Scientist: The site on this target, a GNAT family N-acetyltransferase from Lactobacillales, mixes oily side chains, charged groups and exposed backbone. A binder has to cover that surface while compensating the polar groups for the water they lose. Our starting point is a minibinder of 66 residues.

The target sequence is: MKTVWTNDINSEPYRDALKVRKEVFVDEQGIDIDEEIDKYEADCLHMVGYNSDNEPVYTARLLALTPNAAKLQRVAIAQKYRGQGLGRELMAVVEAKALEEHFSQIILGAQEHVTSFYEALGYENMDTPKYMDAGIMHVDMEKSIGHVNE

The starting binder is: RLELIELPENPTPGQAEEAVEQLMELARAGRYTPEVMRRARERYPGFSKEQWGRVAELAFEYSFFR

Predicted complex (target, then binder):
């Protein structure tokens, strides 16, 4: 899997990341395109993963909340490529990039039924209220990263 | 038909793994929802963290969050 990061919303990798997001969030989930593309697009680091045929397979974005904390958002694997264990690879790519960018913390909103996946990767529930999004209960989770002397 | 398997009160390791595999099949079918997870937690209180982790890992690939 080849992964590309970009902060340039005029770039081809950004358009490829949007292709995966449109397929998953707009076409499958029914979210309005004008809601899916939000005011933070230019402020994020966007990732897209390509298979050996150069097809976009998965995406995520990182939004800096503080100089030290990033929020992971817009995580999606195109339907055709699911069930292959790519979720762990995607998270490893994200964590490596967050470390490279000098973040010490990743925050994400986990759907309630998959929190055990994130727990196995070292994430913990935050002490914040659970919330409903798109009909699914979510809980915020976080992981501390970048401990050089661990 | 992908339904939750009934287990005896003290299942063998093999019986427990059969139920894990059924939940993983539900995940592959995109049907391991929060409601199904809640029902499975009630039905299978004896599952280990590793068993729940395998189900959730597969379900993650069929989940998407904004």

Colleague: Every structure and binding outcome here is computed, and none is measured. Each round makes replacements in the parent, meaning the best binder design so far.

Scientist: Do Y to R at position 32 and R to Y at position 41 make a better binder than the parent?

Colleague: No, it is predicted to be far poorer. In the parent, loop residue Y32 rests against target H113, and R41 in helix 2 hydrogen-bonds to target S116. The variant has no reliable modelled placement, so its contacts are unknown and neither replacement can be singled out.

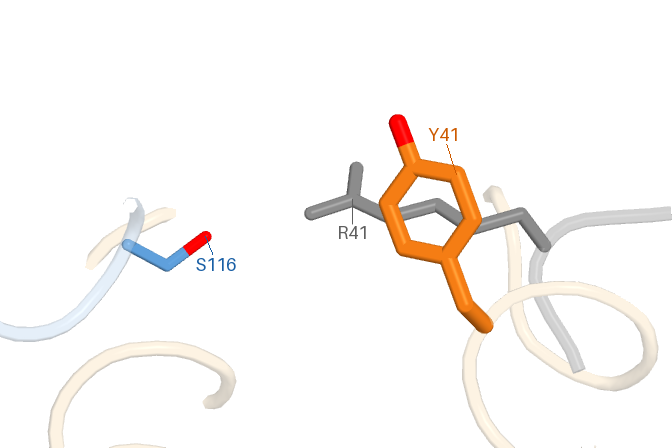
R to Y at position 41 beside target S116, with the old side chain gray, the new one orange and the target blue. Dashes in these pictures mark polar contacts in a single prediction; some don't hold up in repeat predictions, and the text doesn't count them.

Scientist: Would V to I at position 55 and F to Q at position 65 compromise the binder's hold?

Colleague: Unlikely; the predicted hold tightens, and this becomes the parent. Position 55, in helix 3, makes no lasting target contact either way. In the binder's tail, F65 lies against target L72, V75, L108 and Y118. Q65 keeps the backbone bonds to target R74 and V75 and adds hydrogen bonds to Y118 and the L72 backbone. Its amide may satisfy polar groups that a phenyl ring cannot. Elsewhere, binder R38 gains a salt bridge to target E112.

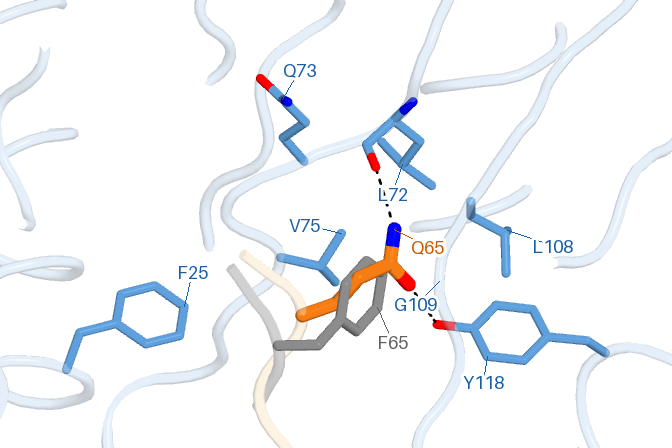
F to Q at position 65, among target L72, V75, L108, G109 and Y118.

Scientist: True or false: with R to Y at position 41 and E to A at position 61, binding is less tight.

Colleague: True, it is predicted to be far less tight. The parent's E61, in helix 3, hydrogen-bonds to the target backbone from G83 to L86, where NH groups probably cradle its carboxylate. Alanine cannot do that. But the variant has no dependable pose, and it also replaces R41, the partner of target S116, so the cause stays uncertain.

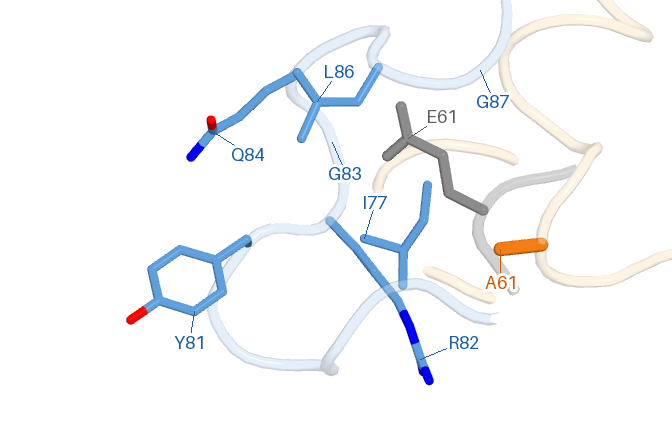
E to A at position 61, laid onto the earlier design's pose, near target I77, R82, G83, Q84 and L86.

Scientist: What is the expected affinity change for R to Y at position 41 with Q to Y at position 65?

Colleague: A large predicted decrease. Tyrosine may be too bulky for the space Q65 occupies beside target V75, L108 and Y118, though no trustworthy complex emerges to show it. Each variant carrying Y41 has fared this way, which casts suspicion on it without isolating it.

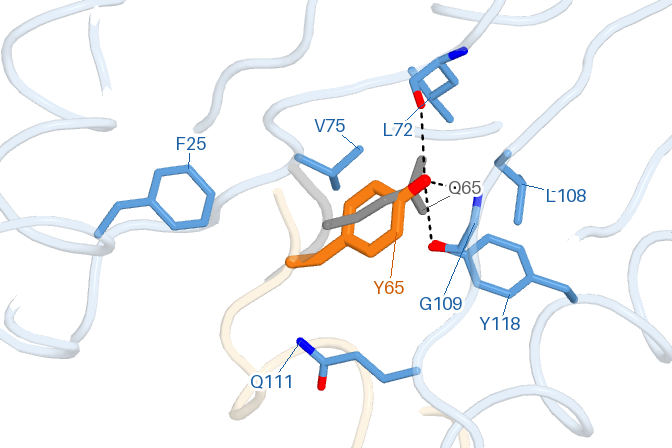
Q to Y at position 65, surrounded by target L72, V75, L108 and Y118.

Scientist: With E to T at position 61 and R to E at position 66, would the binder hold on more firmly?

Colleague: No, less firmly in the prediction. T61 makes a backbone bond to target I77 but loses the bonds to G83 through L86. The binder's terminal R66 forms salt bridges with target E35 and E36 and leans on F25 and I31, whereas E66 only bonds through its backbone to target K71 and Q73. Threonine is probably too short, and glutamate ill suited to an acidic patch.

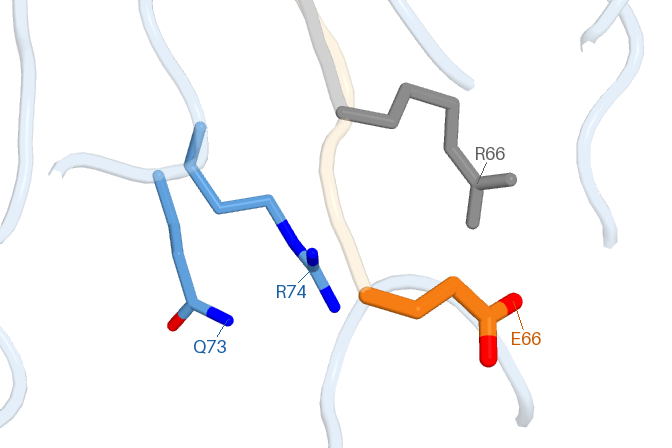
R to E at position 66, with the old binder laid onto the new pose, near target Q73 and R74.

Scientist: Is the version with A to S at position 56 and E to D at position 57 a better binder?

Colleague: No, the two are predicted to be on par, so the parent stays. In helix 3, S56 still meets target S116 and F117 but loses alanine's contact with V114. D57 gives up target F117 while keeping the salt bridge to R88. Preserving the charge may be enough in this pairing.

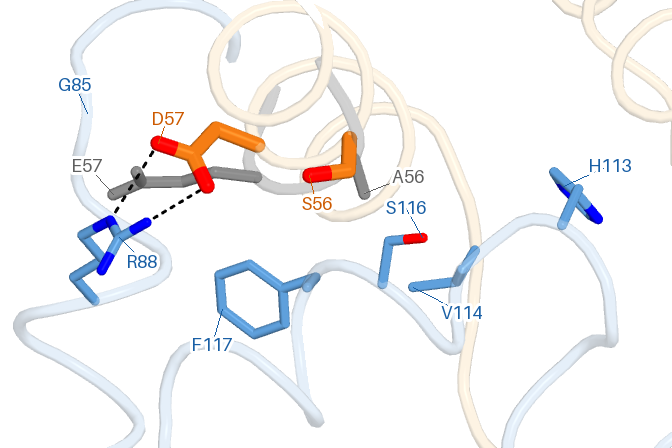
A to S at position 56 and E to D at position 57, facing target R88, V114, S116 and F117.

Scientist: Are E to W at position 61 and Q to V at position 65 likely to compromise the hold?

Colleague: Yes, severely, according to the prediction. The variant cannot be placed with confidence, so the reasons are inferred. Tryptophan puts a large ring where a carboxylate meets the target backbone, and valine cannot make glutamine's hydrogen bond to target Y118.

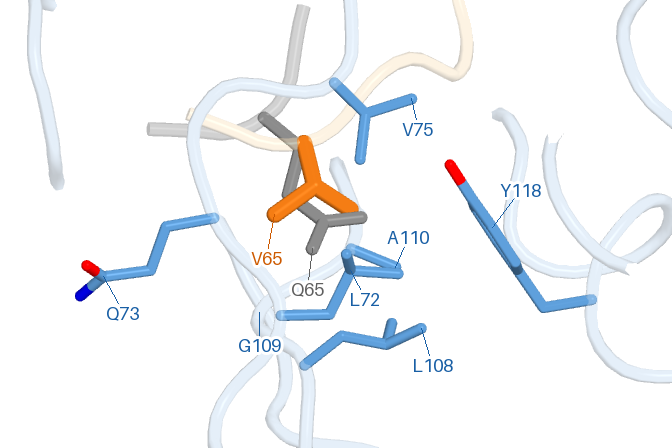
Q to V at position 65, near target L72, V75, G109 and Y118.

Scientist: True or false: Y to F at position 32 with Q to F at position 65 binds less tightly than the parent.

Colleague: True, the modelled binding is weaker. F32 only grazes target H113, where tyrosine sits snugly. F65 keeps the backbone pairing but loses the hydrogen bonds to target L72 and Y118. Since binder I55 is still present, this hints that glutamine drives the earlier gain, although F32 clouds the comparison.

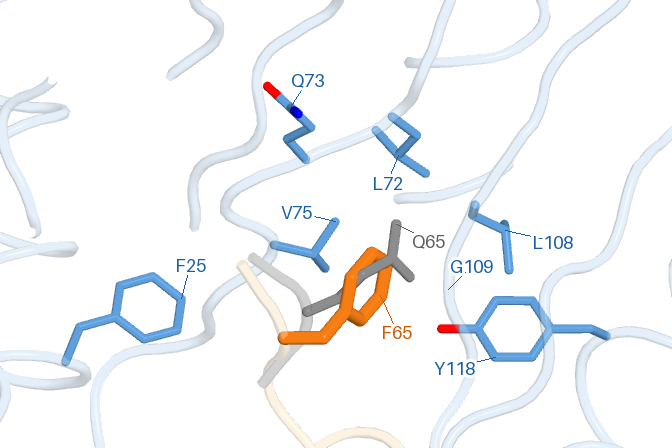
Q to F at position 65, beside target L72, V75, L108 and Y118.

Scientist: How is affinity expected to change with A to K at position 56 and E to R at position 57?

Colleague: It is expected to fall sharply. The parent's A56 fits against target V114, S116 and F117, where lysine probably lacks room. Arginine at 57 would turn the salt bridge with target R88 into a meeting of positive charges. No credible pose is available to confirm either idea.

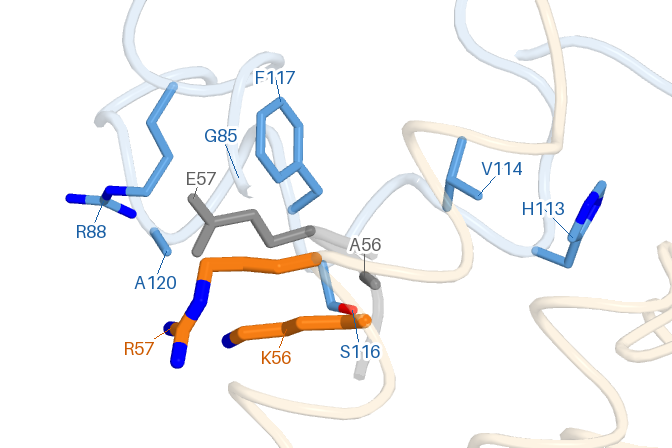
A to K at position 56 and E to R at position 57, opposite target R88, V114, S116 and F117.

Scientist: Given G to A at position 53 and A to G at position 56, would the binder grip more firmly?

Colleague: Yes, the computed grip is firmer, and both carry forward. G53 brushes target S116 and F117, while A53 brushes R88, S116 and A120. G56 only skims the surface that A56 presses against. Removing that methyl may let helix 3 settle differently: the backbone of binder W52 now bonds to target S116, as R41 loses its bond there. Binder F60 also reaches target V114, and E61 bonds to the backbone of target G87. Neither replacement earns the credit alone.

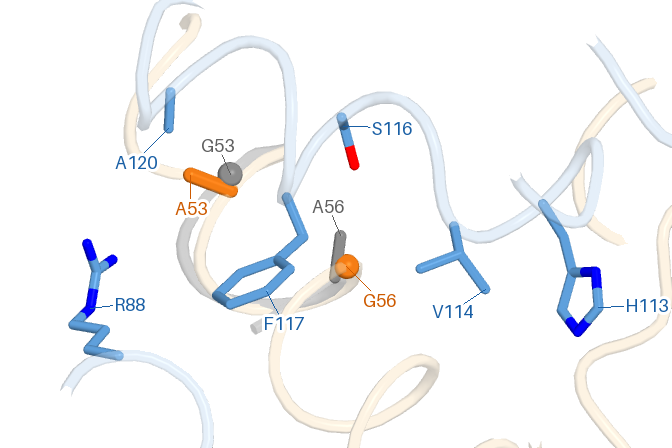
G to A at position 53 and A to G at position 56, near target R88, V114, S116, F117 and A120.

Scientist: Do Y to L at position 32 and Q to S at position 65 give a better binder?

Colleague: No, a much poorer one is predicted. L32 hardly reaches target H113. S65 keeps the backbone pairing but bonds to the backbone of target G109 instead of to Y118. Binder M37 and R38 both lose hold of target E112, so the disturbance seems to extend to helix 2.

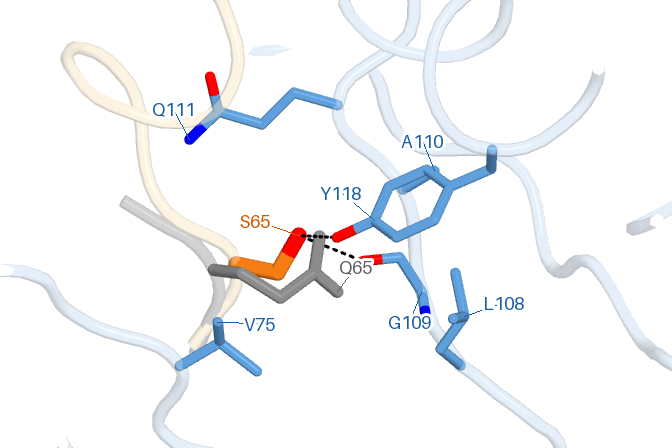
Q to S at position 65, with target V75, G109 and Y118.

Scientist: Would A to V at position 53 and E to D at position 57 loosen the hold?

Colleague: Yes, it is expected to loosen. V53, like alanine, touches the target only lightly. D57 keeps the bridge to target R88 but leaves F117, and binder W52 loses its bond to target S116. Aspartate is tolerated in an earlier pairing, so the branched valine may be responsible, but the parent differs too.

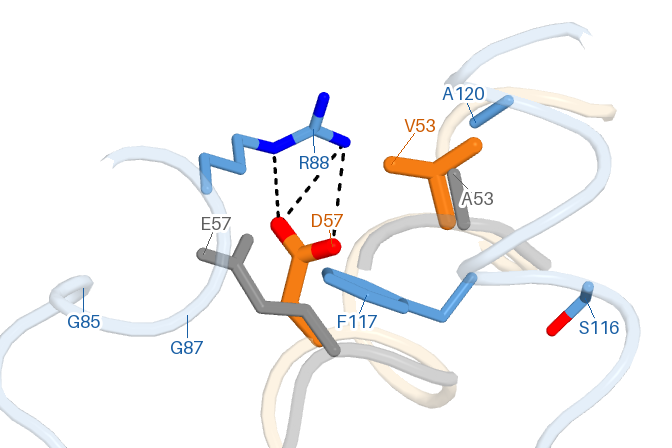
A to V at position 53 and E to D at position 57, beside target R88, S116, F117 and A120.

Scientist: True or false: M to Y at position 37 with R to Y at position 66 weakens binding.

Colleague: False; predicted binding is roughly equal, and the parent stays. Y37 covers target E112 and H113 as methionine does. Y66 still lies on target F25 and I31, trades the E36 salt bridge for a hydrogen bond, and bonds to target R74 without arginine's like charge. Those changes may cancel.

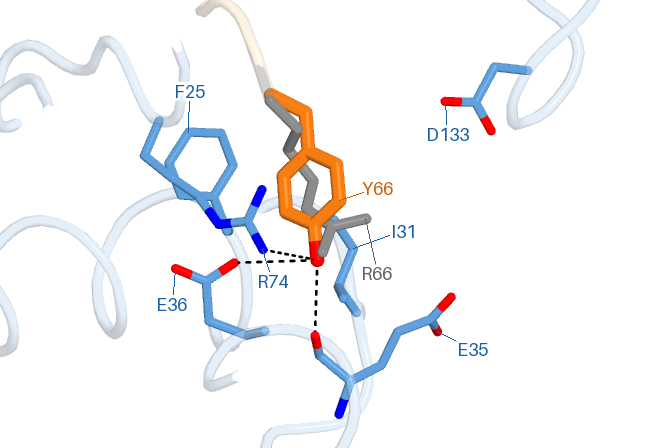
R to Y at position 66, among target F25, I31, E35, E36 and R74.

Scientist: What should happen to affinity with R to L at position 41 and F to M at position 60?

Colleague: The prediction is a large drop. F60, in helix 3, nestles among target V75, G87, V114, F117 and Y118, and methionine misses V75 and Y118. R41 only grazes target S116 in this parent, and L41 has no consistent contact.

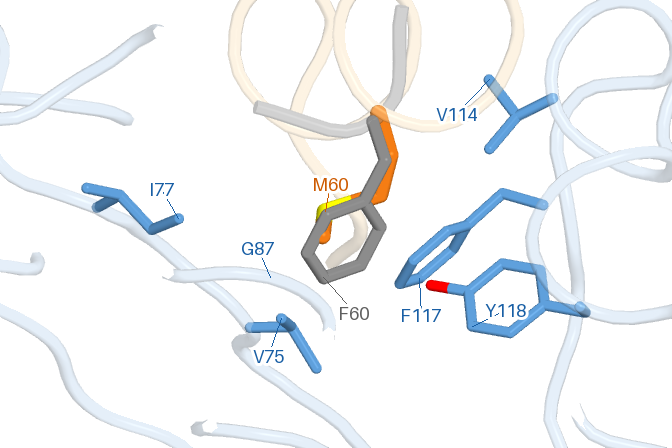
F to M at position 60, among target V75, G87, V114, F117 and Y118.

Scientist: If F to M at position 60 comes with Y to Q at position 62, does the binder hold more firmly?

Colleague: No, the modelled hold is about as firm, and neither is kept. M60 loses the same contacts, and Q62 only skims target R82, on which tyrosine rests. Unless Q62 compensates, methionine is tolerable, which points to L41 in the previous round. The contacts don't explain why R41 would matter so much.

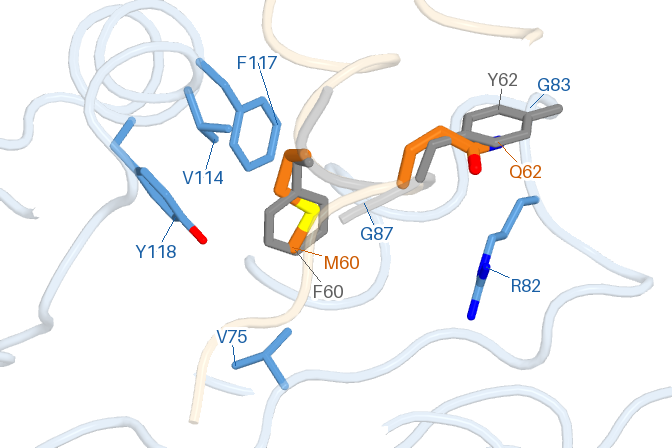
F to M at position 60 and Y to Q at position 62, near target V75, R82, F117 and Y118.

Scientist: Is the binder better with R to Y at position 38 and F to L at position 47?

Colleague: Yes, it is predicted to be better, and it becomes the parent. In place of arginine's salt bridge, Y38 lies against target E112 and hydrogen-bonds to E112 and K130. A hydroxyl can both donate and accept, which may suit that mixed pair. Binder P34 gains contact with target E112 and I136, and the backbone of binder Y32 bonds to target H113. Loop position 47 has no regular target contact, but could contribute indirectly.

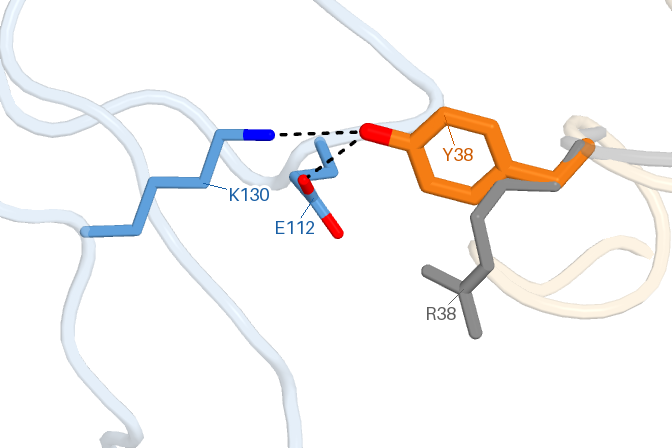
R to Y at position 38, beside target E112 and K130.

Scientist: Would E to R at position 25 and Y to M at position 44 compromise the hold?

Colleague: Yes, the predicted hold is far weaker. Neither position, in helix 1 and a loop respectively, steadily touches the target before or after, so direct contacts offer no explanation. Binder P34 slips off target E112 and I136, perhaps reflecting a shift within the binder's own fold.

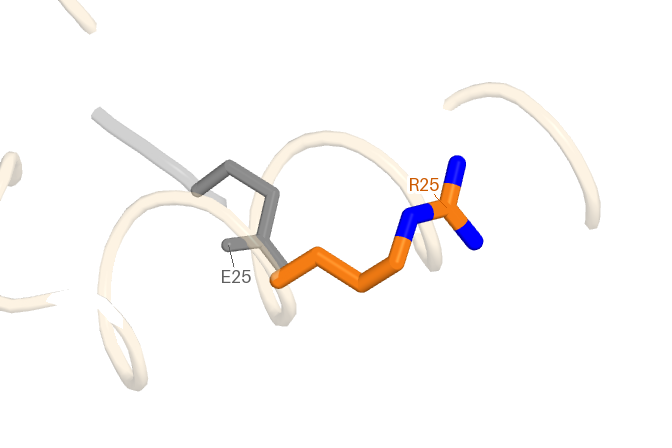
E to R at position 25, with no target residue close enough to be drawn.

Scientist: True or false: A to V at position 59 with Q to L at position 65 binds less tightly.

Colleague: True, and by a wide computed margin. Either residue at 59 just brushes target H113 and V114. L65 adds nonpolar contact with target L72 and L108 but lacks the hydrogen bond Q65 now makes to the target's G109 backbone. Binder Y38 also loses target K130. Added oily contact may not repay lost polar bonds, though valine could also strain helix 3.

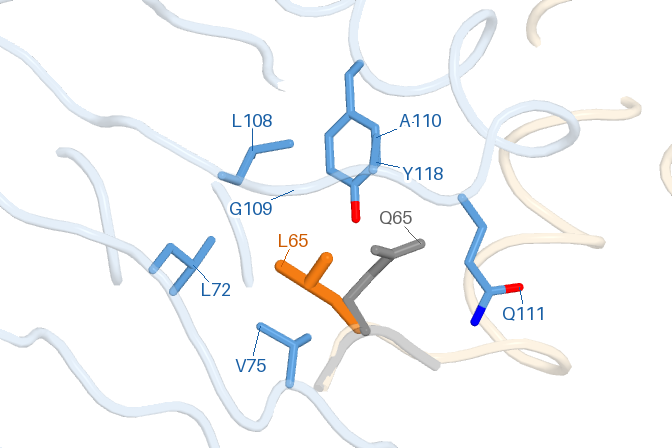
Q to L at position 65, among target L72, V75, L108 and G109.

Scientist: What affinity change is expected from E to A at position 57 and A to P at position 59?

Colleague: A steep decrease is expected. Alanine cannot form the salt bridge with target R88, and proline probably disrupts helix 3 where it passes target H113 and V114. Both are inferences, as the variant finds no convincing position on the target.

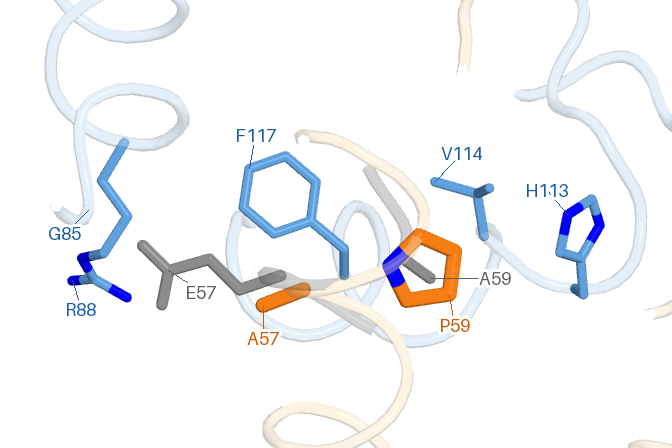
E to A at position 57 and A to P at position 59, near target R88, H113, V114 and F117.

Scientist: Which design is best overall?

Colleague: The parent from round 16, which is predicted to bind far better than the start, with a confidently modelled interface. It carries Y38, L47, A53, I55, G56 and Q65.

Its sequence is: RLELIELPENPTPGQAEEAVEQLMELARAGRYTPEVMYRARERYPGLSKEQWARIGELAFEYSFQR

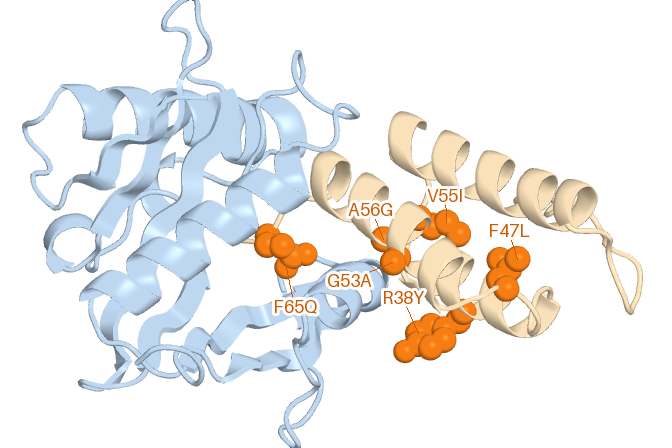
The whole final complex, with the target pale blue, the binder pale orange and side chains that differ from the start as orange spheres.

Scientist: So what does this target want from a binder?

Colleague: The predictions favor an interface carried by helix 3 and the tail, though paired replacements leave individual roles tentative. They favor an acid at 57 facing target R88, a large nonpolar residue at 60 against target F117, and glutamate at 61 for the target backbone from G83 to G87. Positions 53 and 56 do best as small residues, alanine and glycine.

In the tail, S63 and F64 meet target Q29 and Q111 but are never varied. Glutamine is preferred at 65, adding a polar side chain to the backbone pairing with target R74 and V75. At 66, arginine or tyrosine can cover target F25 and I31 while bonding to E36. A second patch sets binder Y32, P34, M37 and Y38 around target E112 and H113, with tyrosine favored at 32 and 38.

The predictions argue against reversing the charge at 57 or 66, losing the carboxylate at 61, adding bulk at 53 or 56, and putting proline in helix 3. They also suggest caution with binder R41, E25 and Y44, since variants replacing them fare badly despite their having little or no target contact.